Designing a minibinder against an AraC/XylS-type helix-turn-helix protein

How can a small protein grip a surface that mixes oily side chains with charged ones? Nonpolar groups favor burial, while charged and polar groups need partners to replace the water they lose. This is the problem posed by the mostly helical site on our target, the HTH araC/xylS-type domain-containing protein of Comamonas thiooxydans.

The target sequence, possibly a single domain of the protein: MLDRLVLQSASVREQQALARPLGGLAAQVRRRVLEYIDAHLARSEALTLSQLAQVANLSEFHFARMFRQSMGCTPHGWIALKRLARARDLLGQPRGAPALEMVAAECGYSSASHLARSFRVEMGVTPTQYARARRNT

The starting binder, a 63-residue minibinder: DEDYIVYSEEEIRAMIKKAIREGRDEGYSAEEIEEVLAIIYEFLSPDNRRLFKRILREVLRSS

Modelled complex:
């Protein structure tokens, strides 16, 4: 135990100094990845872990870890969050929501059913309930 | 149009083996490697997730 603490205090500081950005994505890389996700949100084939890692110029293994460290969530979790946000915007339009299949397609959900399940898990209501509530305000 | 890429059994096996190999080569713990495998798993369709679990057991048993 003591040997481990001593090694950690001396060697770890040197490794941490040499291992920036091992604690997370560099700011420029993070910006590039997040902008890429926003630009391709509706296209799941463009948002594979392999493709995101390629945008970051990292291996999939390192990208997955560094994204989690930078964002506090997984890459797929971030994509789901952004898709939900776009769905809320479309469903809350003043003139009324588009058809659910169109909302799903524009947000990157596979179907209206996929949208409804994901939306209900995160919002506690269905897309239809949400759109109706927004129309009455 | 379909939101999930459908992977073959061999592609899933390659994903798993690659992640385990990279993690071990870099000196990461089994728990850290499992975290990356869980991230990979999240990108998979429901059908591919079932294959992933089965293949992961096979890879771990034969290694």
């Amino acid at each position: 135990m003591l040997d481990r603490l001593v090694l950690q205090s001396a060697s770890v500081r040197e490794q941490q100094a040499l291992a920036r950005p091992l604690g997370g994505l560099a700011a420029q890389v993070r910006r590039r990845v997040l902008e890429y996700i926003d630009a391709h949100l509706a296209r799941s084939e463009a948002l594979t872990l392999s493709q995101l890692a390629q945008v970051a110029n990292l291996s999939e293994f390192h990208f997955a870890r560094m994204f989690r460290q930078s964002m506090g969530c997984t890459p797929h979790g971030w994509i789901a969050l952004k898709r939900l946000a776009r769905a809320r915007d479309l469903l809350g339009q003043p003139r009324g929501a588009p058809a659910l299949e169109m909302v799903a397609a524009e947000c990157g959900y596979s179907s209206a059913s996929h949208l409804a399940r994901s939306f209900r898990v995160e919002m506690g209501v269905t897309p239809t309930q949400y759109a109706r509530a927004r129309r009455n305000t | 149009d379909e939101d999930y890429i459908v992977y073959s059994e061999e592609e899933i096996r390659a994903m798993i083996k690659k992640a385990i190999r990279e993690g071990r080569d870099e000196g990461y713990s089994a728990e850290e490697i499992e975290e990356v495998l869980a991230i990979i798993y999240e990108f998979l369709s429901p059908d591919n997730r079932r294959l992933f679990k089965r293949i992961l057991r096979e890879v771990l048993r034969s290694s």

All structures and changes in binding here are computed predictions, not measurements. Each mutant carries substitutions in the binder and is compared with the parent, the best design so far.

Were the binder to carry aspartate 3 to leucine, glutamate 42 to asparagine and phenylalanine 43 to tyrosine, how would it fare? Asp3, in the opening loop, makes a backbone hydrogen bond to target Ser44 and touches His114. In helix 2, Glu42 hydrogen-bonds to target Thr74 and touches His76, while Phe43 nestles among target Thr48, Leu49, Pro75, His76 and Ile79.

Result: Likely far worse than the parent. No reliable bound arrangement emerges, so there are no new contacts to read and no single substitution can be blamed.

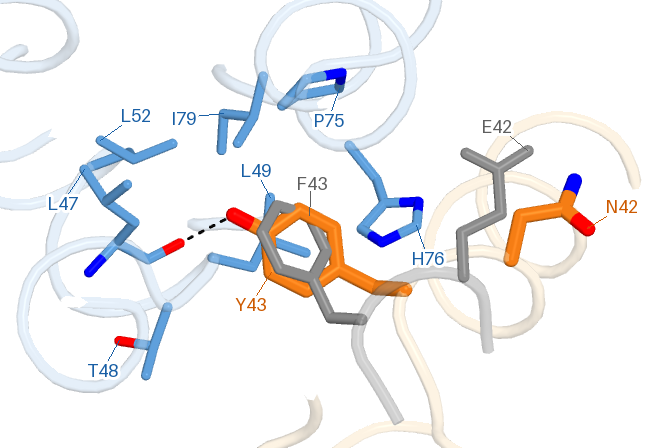
Phenylalanine 43 to tyrosine and glutamate 42 to asparagine near target Leu49, Pro75 and His76, with old side chains gray, new ones orange and target residues blue. Dashes in these pictures mark polar contacts in a single prediction; the description keeps to bonds found in a majority of the models.

Is aspartate 3 to asparagine, on its own, an improvement? The parent's Asp3 contacts target Ser44 and His114.

Result: Yes, a predicted improvement, and this mutant becomes the parent. Asn3 rests against target Ser110 instead, and binder Glu22 gains a hydrogen bond to target Ser59. Removing a charge from the acidic loop may let the binder settle differently.

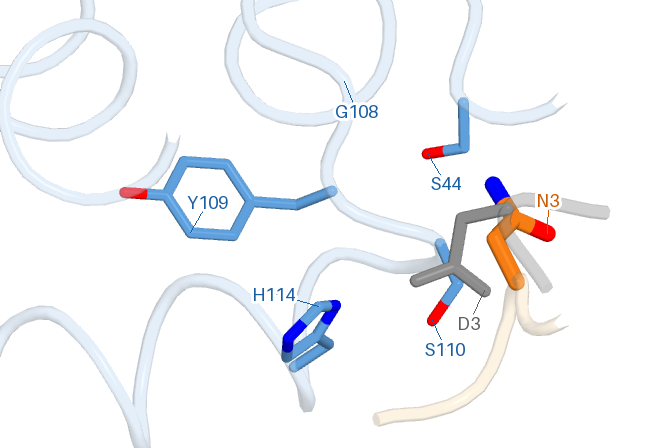
Aspartate 3 to asparagine, with target Ser44, Ser110 and His114.

Which way does binding move with tyrosine 28 to histidine? Tyr28, in the loop between helices 1 and 2, lies against target Phe61 and Arg65.

Result: No clear change is predicted, and the parent stays. His28 touches the same residues, suggesting that a smaller aromatic ring can do this job.

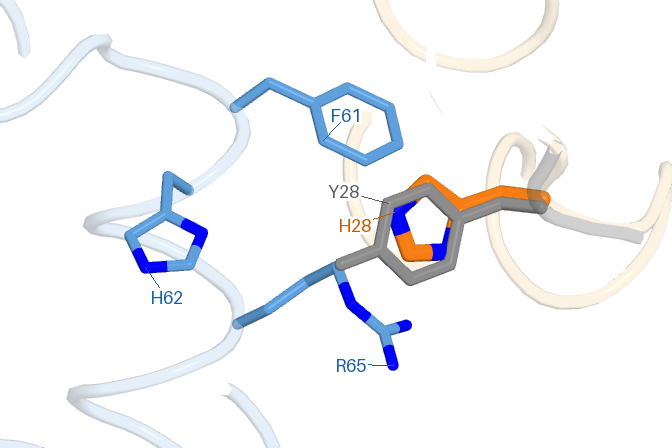
Tyrosine 28 to histidine, with target Phe61, His62 and Arg65.

How does the valine 36 to threonine mutant bind compared with the parent? Val36, in helix 2, packs against target Phe61 and Arg65.

Result: It is predicted to bind more weakly and is set aside. Thr36 still meets Phe61 but trades packing on Arg65 for a hydrogen bond, and binder Glu32 adds a backbone hydrogen bond to that arginine. Threonine has a hydroxyl in place of one valine methyl, and the new bonds may not repay the cost of taking it out of water.

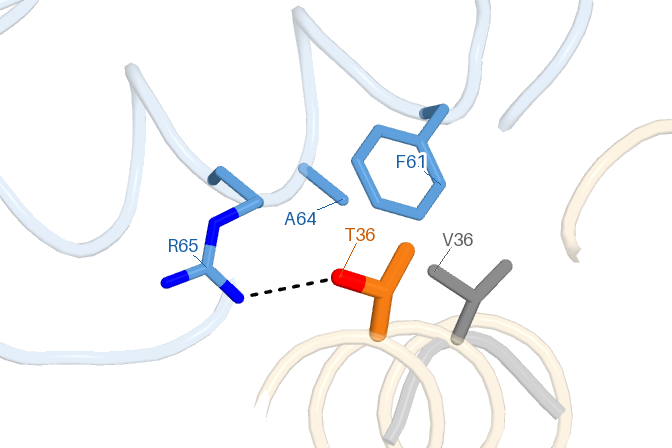
Valine 36 to threonine, with target Phe61, Ala64 and Arg65.

Is binding impaired by aspartate 1 to glutamate, tyrosine 4 to phenylalanine and glutamate 26 to aspartate together? Asp1 forms a salt bridge with target Arg117, its loop neighbor Tyr4 has no lasting contact, and Glu26 in helix 1 leans on target His62.

Result: Not at all; predicted binding is enhanced, and all three pass into the new parent. Glu1 keeps the salt bridge and adds a backbone hydrogen bond to target Ser110. Asp26 hydrogen-bonds to target His62 and makes a backbone hydrogen bond with Arg20, while Phe4 makes no steady contact. Binder Glu2 now engages target His76, Arg83 and His114. A better-seated loop is a plausible reason, but the credit cannot be divided.

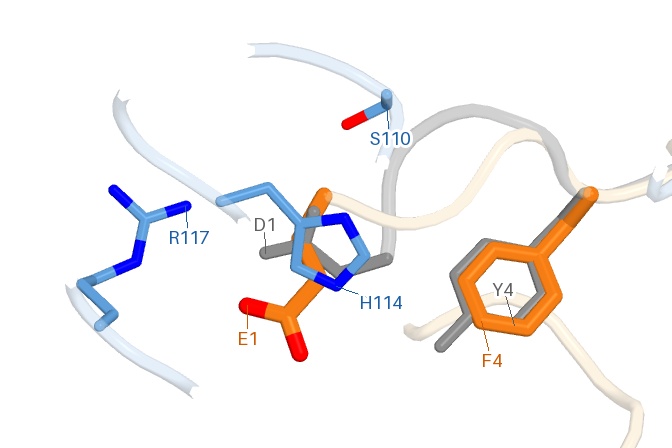
Aspartate 1 to glutamate and tyrosine 4 to phenylalanine, with the old binder overlaid on the new pose, near target Ser110, His114 and Arg117.

How would the binder fare with glutamate 1 to histidine, isoleucine 5 to asparagine and alanine 30 to isoleucine? Glu1 holds target Ser110 and Arg117, Ile5 in the same loop packs against target Thr48, and Ala30 in helix 2 has no regular partner.

Result: Likely far worse, so the parent stands. His1 only grazes Ser110, Asn5 only brushes Thr48, and Ile30 finds no partner. Binder Glu2 also loses its hydrogen bond, salt bridge and His114 packing. Removing both an acid and a nonpolar side chain probably loosens the loop.

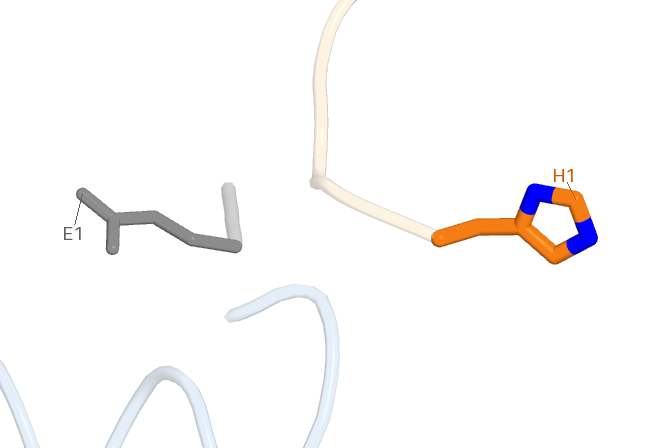
Glutamate 1 to histidine, with the old binder overlaid on the new pose and no target residue near enough to draw.

Is methionine 15 to lysine an improvement? Met15, in helix 1, has no consistent contact with the target.

Result: Yes, an improvement in the model, and Lys15 is carried forward. It forms a salt bridge with target Glu60, and binder Ile39 gains packing against target Leu49. Lysine's long, positively charged side chain seems to reach an acid that methionine could not use.

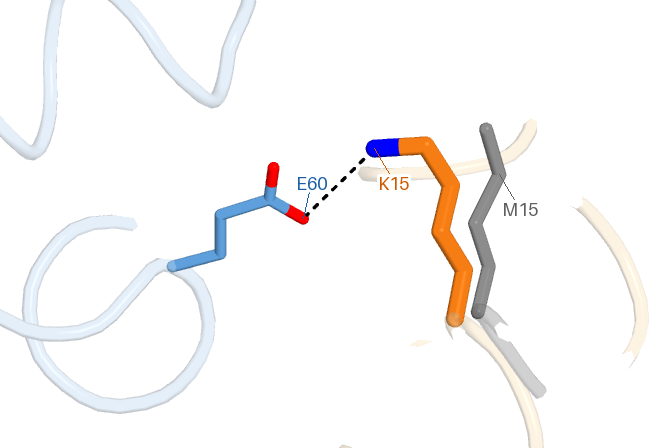
Methionine 15 to lysine, with target Glu60.

In which direction do glutamate 32 to lysine, isoleucine 33 to threonine and phenylalanine 43 to leucine shift binding? All lie in helix 2. Glu32 forms salt bridges with target Arg20 and Arg65, Ile33 touches target Phe61, and Phe43 occupies the patch around target Leu49 and Pro75.

Result: Steeply downward in the prediction, and the parent is kept. The model cannot place this mutant with confidence. A positive charge facing arginines and reduced nonpolar bulk could each contribute.

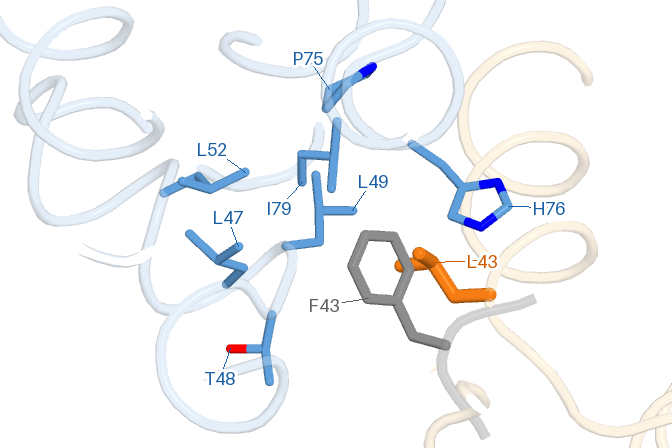
Phenylalanine 43 to leucine, with target Leu49, Pro75, His76 and Ile79.

How does the glutamate 42 to lysine mutant compare with the parent? Glu42 hydrogen-bonds to target Thr74 and packs against both it and His76.

Result: It is expected to bind more weakly and is dropped. Lys42 touches His76 but loses Thr74, although binder Phe43 gains contact with target Leu52. Lysine cannot accept a side-chain hydrogen bond as glutamate does, and its charge may suit this arginine-rich target poorly.

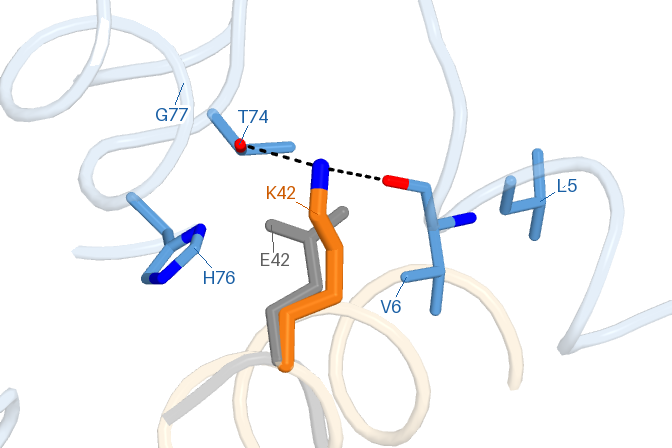
Glutamate 42 to lysine, with target Thr74, His76 and Gly77.

Do isoleucine 5 to methionine, lysine 15 to arginine and phenylalanine 43 to tyrosine impair binding? Ile5 touches target Glu45 and Thr48, Lys15 pairs with target Glu60, and Phe43 reaches across its patch to target Ile79.

Result: Yes, predicted binding is greatly impaired, and none is kept. Met5 retains only Thr48, while Arg15 preserves the salt bridge. Tyr43 hydrogen-bonds to the backbone of target Leu47 but loses Ile79. Binder Ile39 leaves target Leu49 and Pro75, and binder Glu32 stops packing on target Arg65. The added hydroxyl may displace helix 2, though its effect is not isolated.

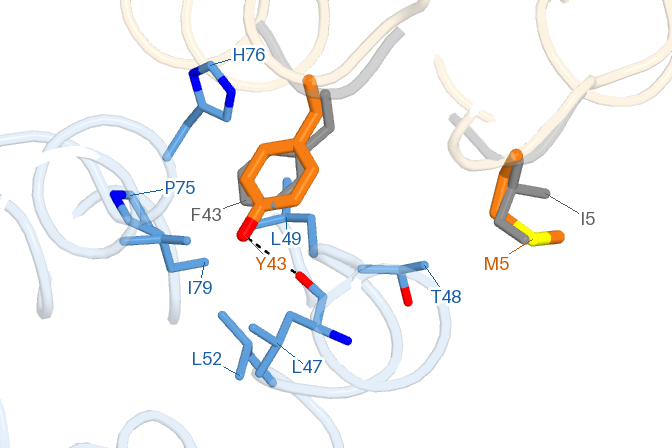
Phenylalanine 43 to tyrosine and isoleucine 5 to methionine, with target Leu47, Thr48, Leu49 and Ile79.

Were the binder to carry only phenylalanine 43 to serine, how would it fare? The Phe43 ring contacts target Thr48, Leu49, Pro75, His76 and Ile79.

Result: Likely worse than the parent, which stays. Ser43 makes only glancing contact with Leu49 and His76, and binder Ile39 loses target Leu49 and Pro75. A small polar side chain presumably leaves this largely nonpolar patch unfilled.

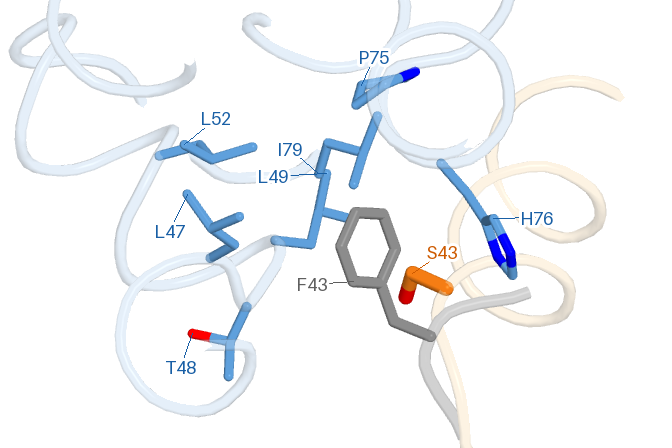
Phenylalanine 43 to serine, with target Leu49, Pro75, His76 and Ile79.

Is valine 36 to threonine an improvement in the present parent? Val36 still lies against target Phe61 and Arg65.

Result: No, it is predicted to be on par, and valine stays. Thr36 and the binder's Glu32 backbone again hydrogen-bond to Arg65, while binder Ile39 loses target Leu49. This time Thr36 also keeps its packing on Arg65, which may be why the hydroxyl is tolerated. In neither parent do the extra hydrogen bonds bring a predicted gain.

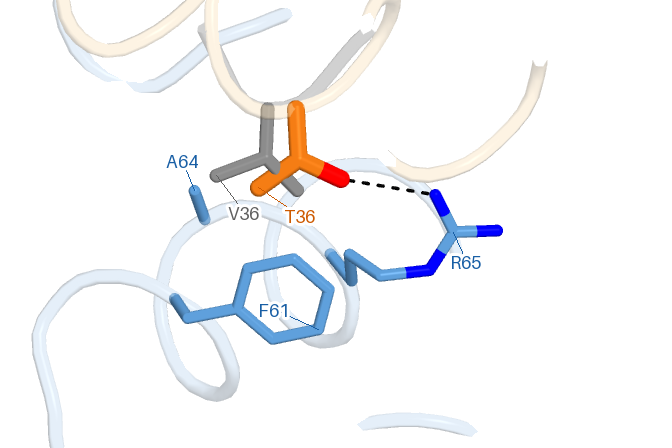
Valine 36 to threonine, with target Phe61, Ala64 and Arg65.

Which way does binding move with glutamate 1 to tyrosine, isoleucine 33 to valine and glutamate 42 to lysine? Glu1 engages target Ser110 and Arg117, Ile33 meets target Phe61, and Glu42 contacts target Thr74 and His76.

Result: Sharply downward in the model, leaving the parent in place. Tyr1 moves to His76, Val33 keeps Phe61, and Lys42 again loses Thr74. Binder Phe43 gains target Leu52, but binder Ile5 and Ile39 lose target Glu45 and Pro75 respectively. Lys42 alone was unfavorable, and giving up the Arg117 salt bridge probably adds to the cost.

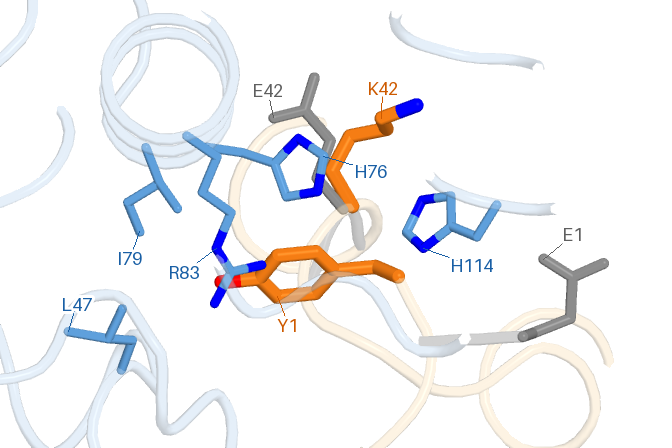
Glutamate 1 to tyrosine and glutamate 42 to lysine, with the old binder overlaid on the new pose, near target His76, Ile79, Arg83 and His114.

How does the glutamate 31 to alanine mutant bind relative to the parent? Glu31, in helix 2, has no stable contact with the target.

Result: It is predicted to bind much as the parent does and is not adopted. Ala31 also has no partner, so the interface apparently asks little of this position.

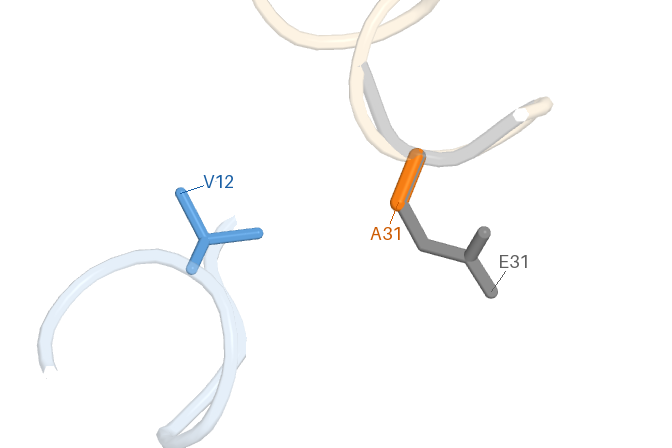
Glutamate 31 to alanine, with the old binder overlaid on the new pose, near target Val12.

Is binding impaired by tyrosine 28 to histidine in the present parent? Tyr28 now touches target Arg20 as well as Phe61 and Arg65.

Result: No, computed binding is preserved, and tyrosine stays. His28 gives up Arg20 but keeps Phe61 and Arg65, so the Arg20 contact seems to add little.

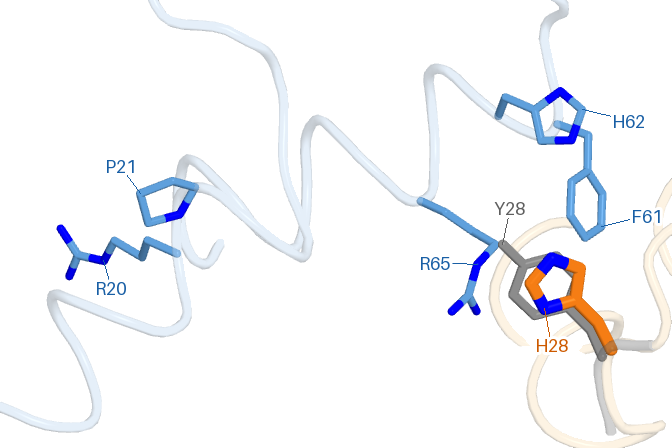
Tyrosine 28 to histidine, with target Arg20, Phe61 and Arg65.

How would the binder fare with glutamate 1 to threonine? Glu1 has a backbone hydrogen bond to target Ser110 and a salt bridge with target Arg117.

Result: Likely worse, and the parent is retained. Thr1 only skims those residues. Being short and neutral, it cannot form the salt bridge that probably helps tether the loop.

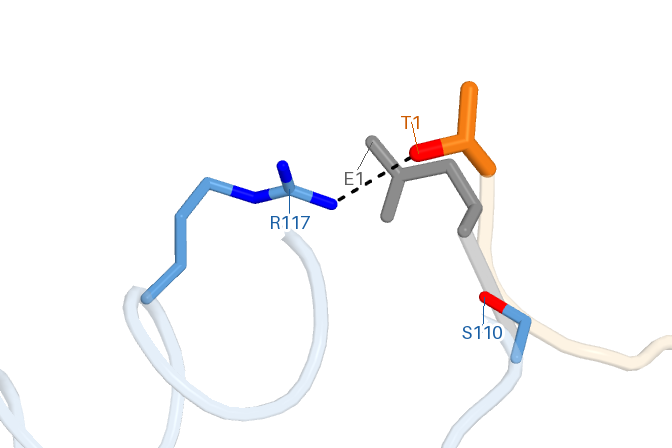
Glutamate 1 to threonine, with target Ser110 and Arg117.

The best design overall is therefore the one that gained Lys15 after Asn3, Glu1, Phe4 and Asp26. It is predicted to bind far better than the starting binder, with a confidently modelled interface.

Its sequence: EENFIVYSEEEIRAKIKKAIREGRDDGYSAEEIEEVLAIIYEFLSPDNRRLFKRILREVLRSS

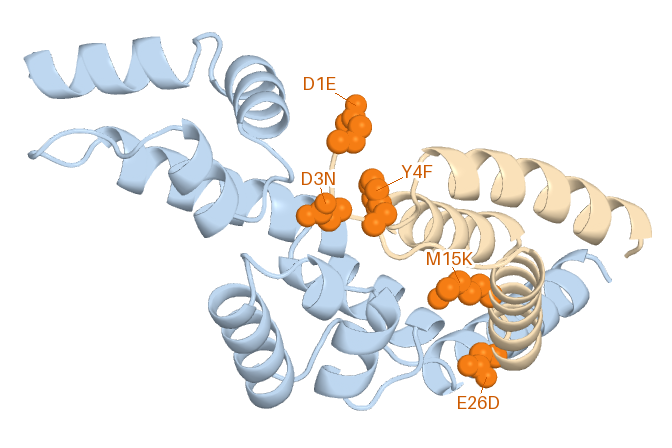
The whole final complex, with the target pale blue, the binder pale orange and side chains that differ from the start as orange spheres.

What does this target want from a binder? The predictions favor a nonpolar face on helix 2: phenylalanine at binder position 43, beside Ile39 and Ile40, for the patch around target Leu49, and Ile33 and Val36 against target Phe61. Either tyrosine or histidine serves at 28.

Around this face, they favor matched polar partners. Acids at binder positions 1, 2 and 32 meet target Arg117, Arg83 and the Arg20 and Arg65 pair respectively. Binder Glu22, Asp26 and Glu42 hydrogen-bond to target Ser59, His62 and Thr74, and binder Lys15 pairs with target Glu60. In the opening loop, asparagine is preferred to aspartate at 3, and Ile5 supplies packing. Of all these positions, only 1, 3, 15, 28, 36, 42 and 43 are tested singly.

The predictions argue against removing the acid at 1, reversing the charge at 42 or shrinking 43 to serine, and threonine at 36 is neutral at best. Tyrosine and leucine at 43 appear only in combinations predicted to be far worse, which calls for caution without proving them the cause.